On the Mu-like phage E16 protein from Pasteurellaceae, the binder, a nanobody, covered a surface of aromatic and basic side chains on helices, together with an acidic loop and the C-terminal tail.

Target sequence: MRNKLLQLVHIGKTQLGMDDETYRSLLSQQFYQNSAKNISYSDLIKLVKLLQTKGAKIQLPRSKSSLSPIQRKLWAVWKQMHADSVIDDGSSHGLNSFVKRSLNGDMQWNELTNSQATLILENLKQWQKRVGK

Starting nanobody: QWQLVESGGGLVQAGGSLRLSCTASGFTVSTYFLGWYRQTAGNEREWVAFILRRGGTFYADSVKGRFTISRDNAKNTVYLQMNSLKPEDTAVYYCAATEDQFALLDEGPQYWGQGTPVTVSS

Co-folded model of the target and the binder:
Amino acid sequence: MRNKLLQLVHIGKTQLGMDDETYRSLLSQQFYQNSAKNISYSDLIKLVKLLQTKGAKIQLPRSKSSLSPIQRKLWAVWKQMHADSVIDDGSSHGLNSFVKRSLNGDMQWNELTNSQATLILENLKQWQKRVGK
Amino acid sequence: QWQLVESGGGLVQAGGSLRLSCTASGFTVSTYFLGWYRQTAGNEREWVAFILRRGGTFYADSVKGRFTISRDNAKNTVYLQMNSLKPEDTAVYYCAATEDQFALLDEGPQYWGQGTPVTVSS
Repeated sequence: MRNKLLQLVHIGKTQLGMDDETYRSLLSQQFYQNSAKNISYSDLIKLVKLLQTKGAKIQLPRSKSSLSPIQRKLWAVWKQMHADSVIDDGSSHGLNSFVKRSLNGDMQWNELTNSQATLILENLKQWQKRVGK
Repeated sequence: QWQLVESGGGLVQAGGSLRLSCTASGFTVSTYFLGWYRQTAGNEREWVAFILRRGGTFYADSVKGRFTISRDNAKNTVYLQMNSLKPEDTAVYYCAATEDQFALLDEGPQYWGQGTPVTVSS
């Protein structure tokens, strides 16, 4: 999904005739980033919408709200661990921090592949076992 | 400048009890993850108990049911109540603090007290 958003941004930039200097200025002023590669998933959605507002004929994917079954399981497990007082920060921020630690990357939990989400679930289970929960 | 100061250690007979205290200055204990660790001679420091900012508590298997961690936010102090002490509980006990609950077991806490010795005689 992230690669699709990056493609839409590229298409929109091209449709608007936006040169690289103008584009990089937009990224730095609106998103405080020097490359789209550093922009979060949620900010990429905002960028696609901003390009639409400027006249680009691009459309966000309709299935963006659909979580995979393993992503739903990961979220349910995280929320249950928070309800059981095993996890202090039960928000998406807390889960994304754990993902970043486990995968050494800037991925959001709702962007994980099936294999990545499985690894995160396994890492959570191991941590829970080590603290005796 | 922040500081963690342990107290309450000493010599006690097997089956006895001690309460360790850890008072923080320079930061608020309710905003950190705090825990107790212990080290016996010739061994690596091991985790004993910790308390989450929101109050969840965790114990190593070797102390579960005998030790209780608690926090008094008004006194900026964390406690370890140690009951039914055994000679194998003999160690230097350290209070420690971190900003990250998942660092407690791997890299360990960022901030440490100086330790308080506990000796449990048979």

Numbering runs sequentially along each chain, without an antibody scheme. At the start, the binder's CDR1 and CDR2 met the target loop at D88, CDR2 also reached V131 and K133, and CDR3 lay against a patch including W78, F98, R101 and W127. Nothing here was measured; every structure and outcome is a prediction.

## Variant 1: L52Y

Were the binder to take on L52Y, the predicted result would be a loss of binding. In CDR2, leucine had rested against target D88. Tyrosine kept that contact and hydrogen-bonded to the V86 backbone, but binder R53 lost its backbone hydrogen bond to D88, and framework W47 left target V131. The larger ring may have displaced its neighbours.

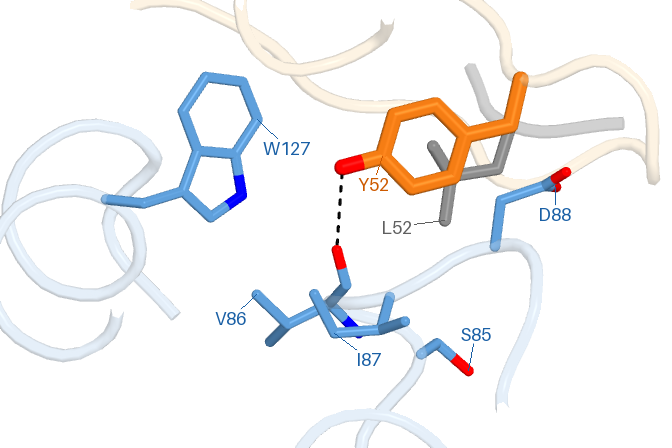
L52Y, with the old side chain in gray, the new one in orange, and target S85, V86, I87, D88 and W127 in blue. Only one of the repeated predictions is pictured each time, with dashes for its possible hydrogen bonds; the text follows the consensus of the predictions, so the two can differ.

## Variant 2: F50Y

Under F50Y, interaction with the target was predicted to be disfavoured. This CDR2 phenylalanine had touched target W127 and V131, whereas tyrosine kept only V131. A hydroxyl probably suited this nonpolar spot poorly.

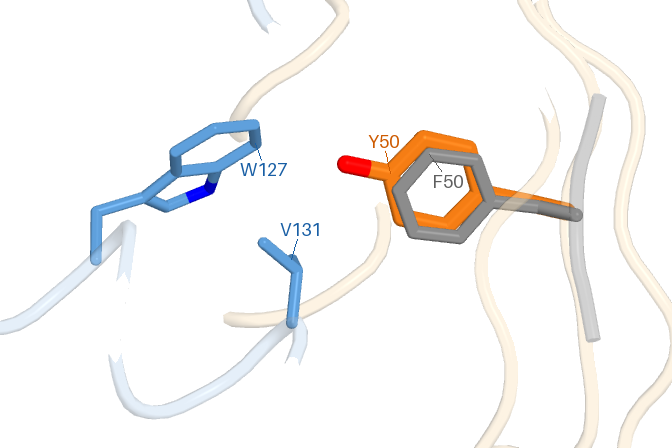
F50Y beside target W127 and V131.

## Variant 3: F58H

The expected effect of F58H was that binding got neither stronger nor weaker. Histidine preserved this CDR2 position's contacts with target V86, V131 and K133 and hydrogen-bonded to the S85 backbone, while binder T57 lost its backbone bond to K133. Gain and loss may have cancelled, and the edit was not kept.

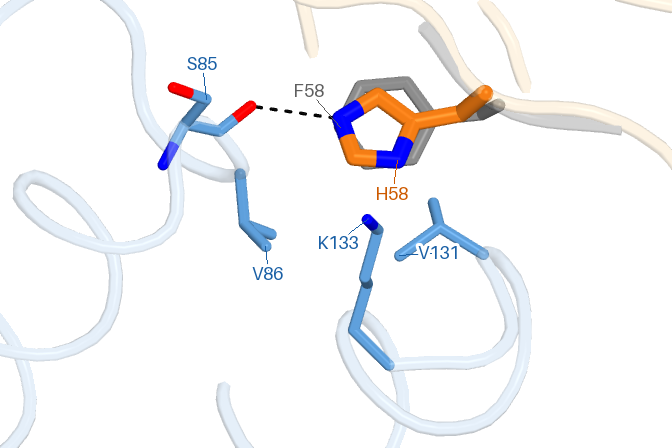
F58H with target S85, V86, V131 and K133.

## Variant 4: D100Q

Versus the best design so far, still the starting one, D100Q was modelled as a far weaker binder. The CDR3 aspartate had formed a salt bridge with target R101, but neutral glutamine only grazed S97 and R101, suggesting that the charge mattered. Binder T57 also lost its bond to target K133, and binder Q101 its contact with I87.

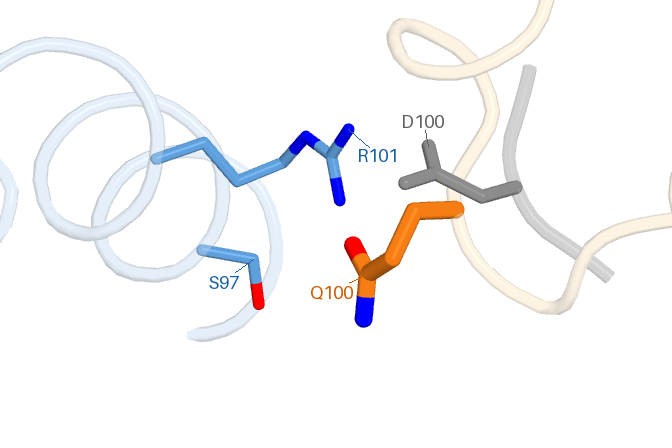
D100Q near target S97 and R101.

## Variant 5: F58A

Computed binding after F58A was better than that of the best design so far. Alanine gave up the ring's contacts with target V86 and K133 but retained V131. Binder L52 now reached target V86 and I87, although binder R53, T57 and L105 lost contacts. Less bulk may have let CDR2 settle against the target loop. F58A was carried forward.

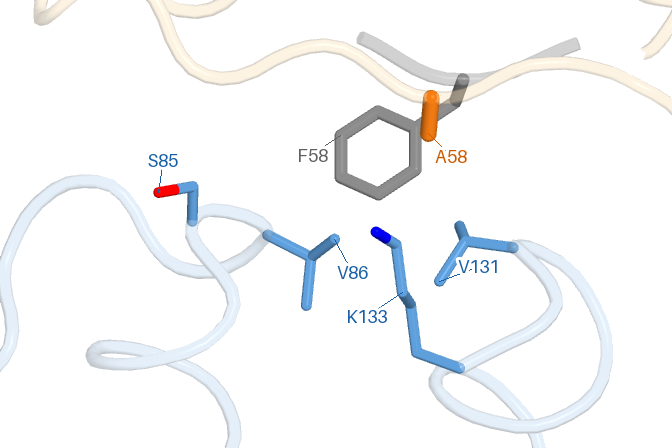
F58A with target S85, V86, V131 and K133.

## Variant 6: Q101F

With Q101F installed, the design was predicted to be a far inferior binder. The CDR3 glutamine had hydrogen-bonded to the backbone of target V86 and D88 and leaned on I87. The variant could not be placed reliably, plausibly because a phenyl ring cannot supply those bonds.

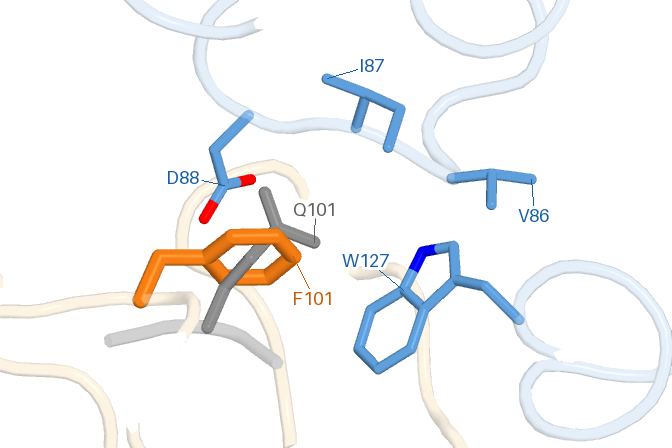
Q101F with target V86, I87, D88 and W127.

## Variant 7: L105Y

Taking on L105Y resulted in a large loss of predicted binding. In CDR3, leucine had lain against target W127 and R130, with a backbone hydrogen bond to R130. Tyrosine retained only the packing against R130, and binder A58 parted from target V131. The ring seemingly fitted this space badly.

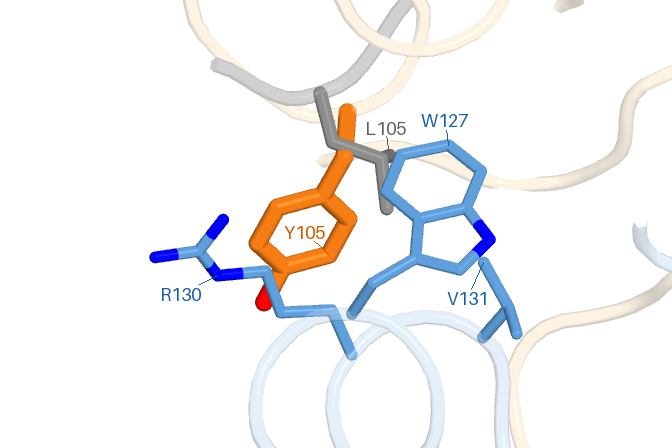
L105Y beside target W127, R130 and V131.

## Variant 8: G56A

Under G56A, the modelled interaction was disfavoured. The added methyl turned a glancing CDR2 contact with target S85 into a closer one, but binder R53 lost its backbone hydrogen bond to target D88. Glycine may have allowed a loop shape that alanine strained.

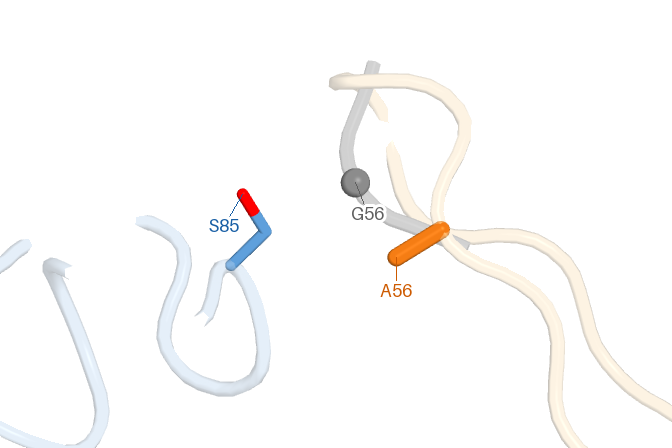
G56A next to target S85.

## Variant 9: F33Y

The expected effect of F33Y was weaker binding. The CDR1 ring stayed against target D88 and its new hydroxyl hydrogen-bonded to it, while the backbone bond from binder R53 to D88 disappeared. The new bond may have competed with a more useful one.

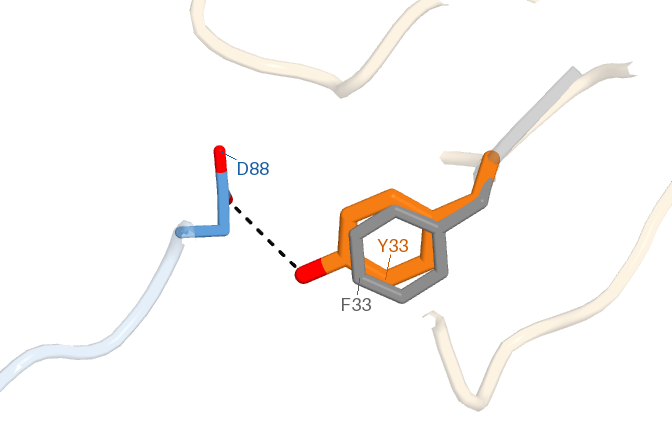
F33Y next to target D88.

## Variant 10: D106W

Versus the best design so far, D106W was predicted to be the stronger binder. This CDR3 position traded a salt bridge with target R130 for packing against F98 and W127. Covering those aromatic rings probably repaid the lost charge pair. Elsewhere, framework K64 gained a hydrogen bond to the target's G132 backbone, while binder W47 and Q101 lost contact with V131 and I87, respectively. D106W was carried forward alongside F58A.

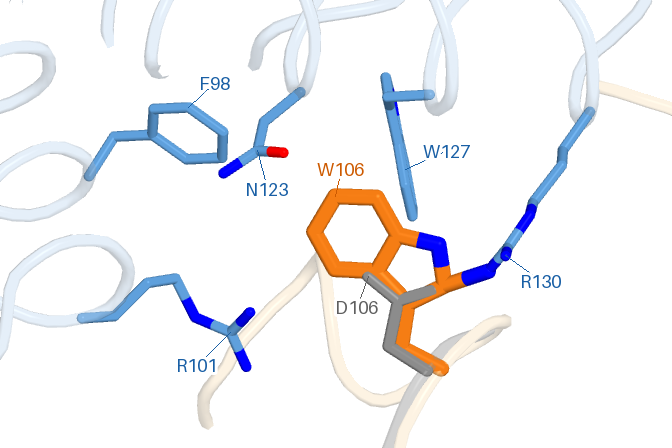
D106W among target F98, R101, N123, W127 and R130.

## Variant 11: A58S

Computed binding after A58S was on par with that of the best design so far. Alanine had sat against target V131, whereas serine only brushed V131 and K133. Binder L105 picked up V131, and binder L52 let go of V86. Small size seemed to matter more here than polarity, and alanine stayed.

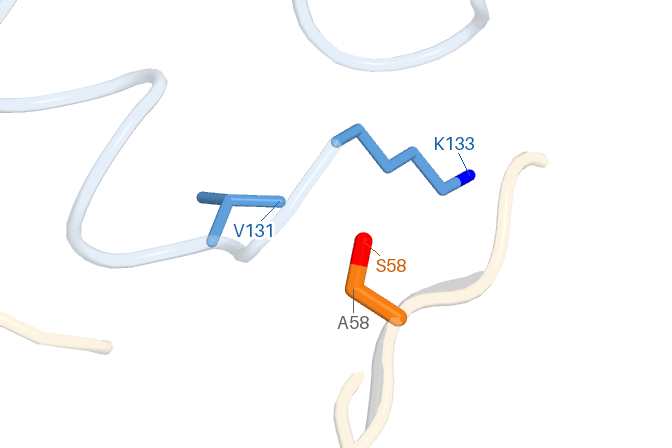
A58S near target V131 and K133, with the old binder laid onto the new pose.

## Variant 12: L52D

With L52D installed, the design was modelled as a much poorer binder. Leucine had contacted target V86 and D88, and the variant found no dependable binding position. Aspartate removed nonpolar surface and was probably repelled by D88.

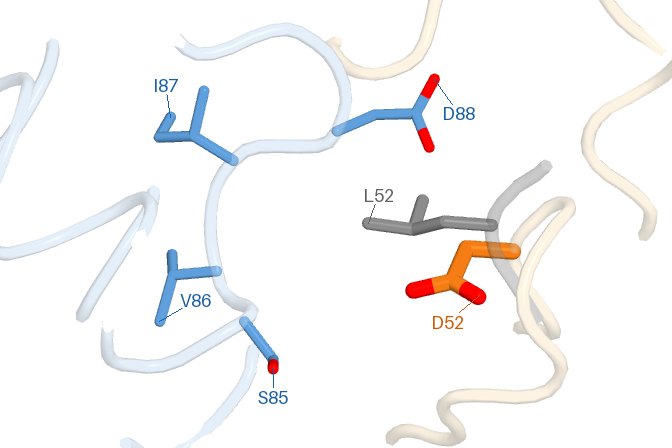
L52D with target S85, V86, I87 and D88.

## Variant 13: L105Y

Adopting L105Y, now alongside W106, brought a large predicted loss of binding. Leucine had still lain against target W127 and R130, but with tyrosine no trustworthy complex emerged. The neighbouring tryptophan apparently made the ring no easier to accommodate.

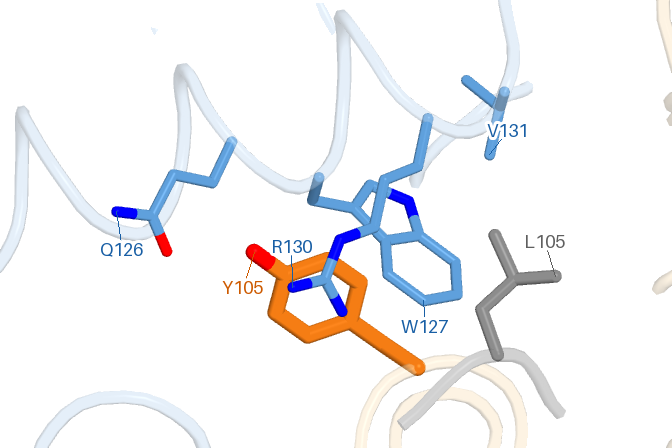
L105Y laid onto the earlier design's pose, with target Q126, W127, R130 and V131.

## Variant 14: F102M

Under F102M, interaction was predicted to be strongly disfavoured. The CDR3 phenylalanine had nestled among target W78, I87, F98, R101 and W127. Methionine lost W78 and I87, suggesting that a slim, flexible chain could not fill the pocket as the ring had.

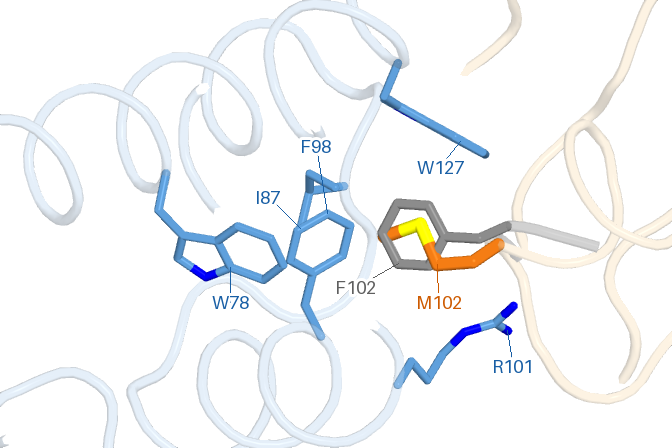
F102M among target W78, I87, F98, R101 and W127.

## Variant 15: F102D

The expected effect of F102D was far weaker binding, and the binder's placement became uncertain. Although target R101 offered an opposite charge, aspartate was presumably too short and polar for the largely hydrophobic pocket that phenylalanine had filled.

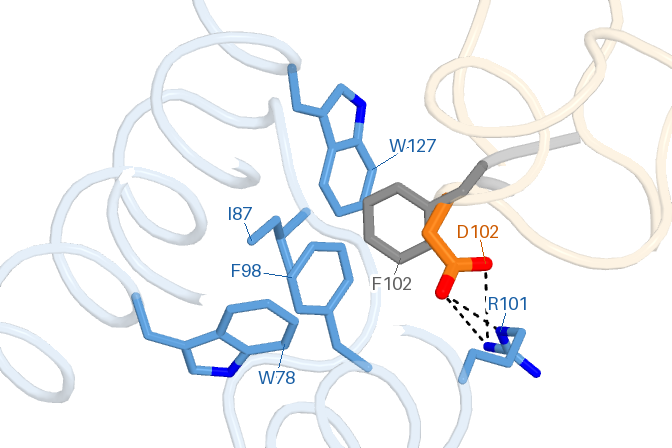
F102D with target W78, I87, F98, R101 and W127.

## Variant 16: R54K

Versus the best design so far, R54K was computed to be a much weaker binder. Lysine kept this CDR2 position's packing and backbone hydrogen bond with target D88, but lost arginine's salt bridge and its bond to the D88 backbone. Binder F50, F102 and W106 also lost contacts, though others appeared. Positive charge alone apparently could not replace arginine's branched array of hydrogen-bond donors.

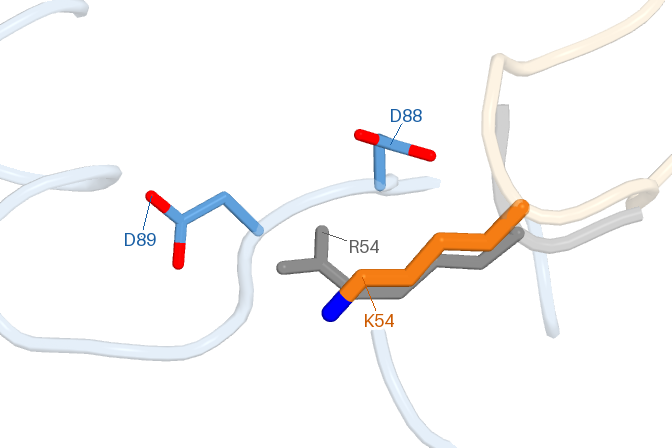
R54K beside target D88 and D89.

## Variant 17: L52I

Predicted binding after L52I was far worse than that of the best design so far. Isoleucine kept target V86 and D88 and added I87, and binder R54 reached target H82. However, binder R53 and K64 lost their hydrogen bonds to D88 and G132, and binder F50 left V131. Branching nearer the backbone may have shifted CDR2, but the contacts did not explain so large a loss.

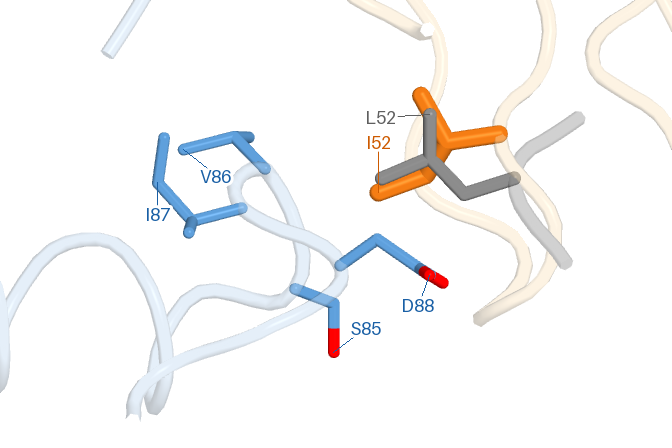
L52I with target S85, V86, I87 and D88.

## The final design

The best design overall carried F58A/D106W. It was predicted to bind far better than the starting nanobody, with a confidently modelled interface.

Final sequence: QWQLVESGGGLVQAGGSLRLSCTASGFTVSTYFLGWYRQTAGNEREWVAFILRRGGTAYADSVKGRFTISRDNAKNTVYLQMNSLKPEDTAVYYCAATEDQFALLWEGPQYWGQGTPVTVSS

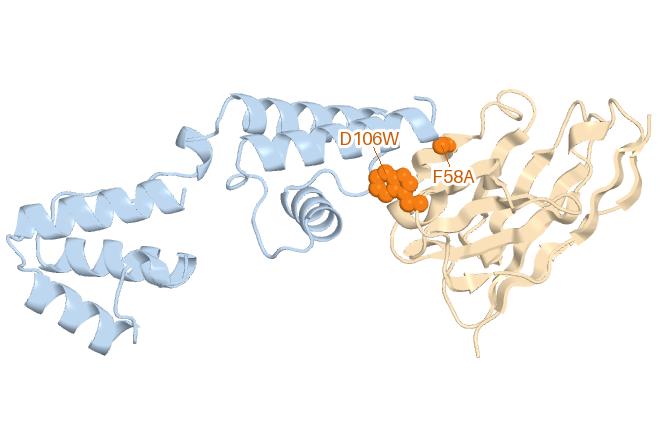
The final complex, with the target in pale blue, the binder in pale orange and the F58A/D106W side chains as orange spheres.

## What this target wants from a binder

At the target's aromatic patch, the predictions favoured well-fitted hydrophobic side chains: binder F102 in the pocket, W106 against F98 and W127, and L105 and F50 beside W127. Nearby, they favoured an acidic binder residue at 100, paired with target R101.

At the target's D88 loop, they favoured precise polar contacts, with binder R53 and R54 forming salt bridges and Q101 bonding to the backbone. Around these, the binder fared best with phenylalanine at 33, leucine at 52, glycine at 56 and a small residue, alanine or serine, at 58.

The predictions argued against aspartate at binder positions 52 and 102, tyrosine at 33, 50, 52 or 105, and new contacts that came at the cost of R53's backbone bond to target D88. Even the conservative edits L52I, R54K and F102M sharply lowered predicted binding, suggesting that these positions need a particular shape as well as a particular chemistry.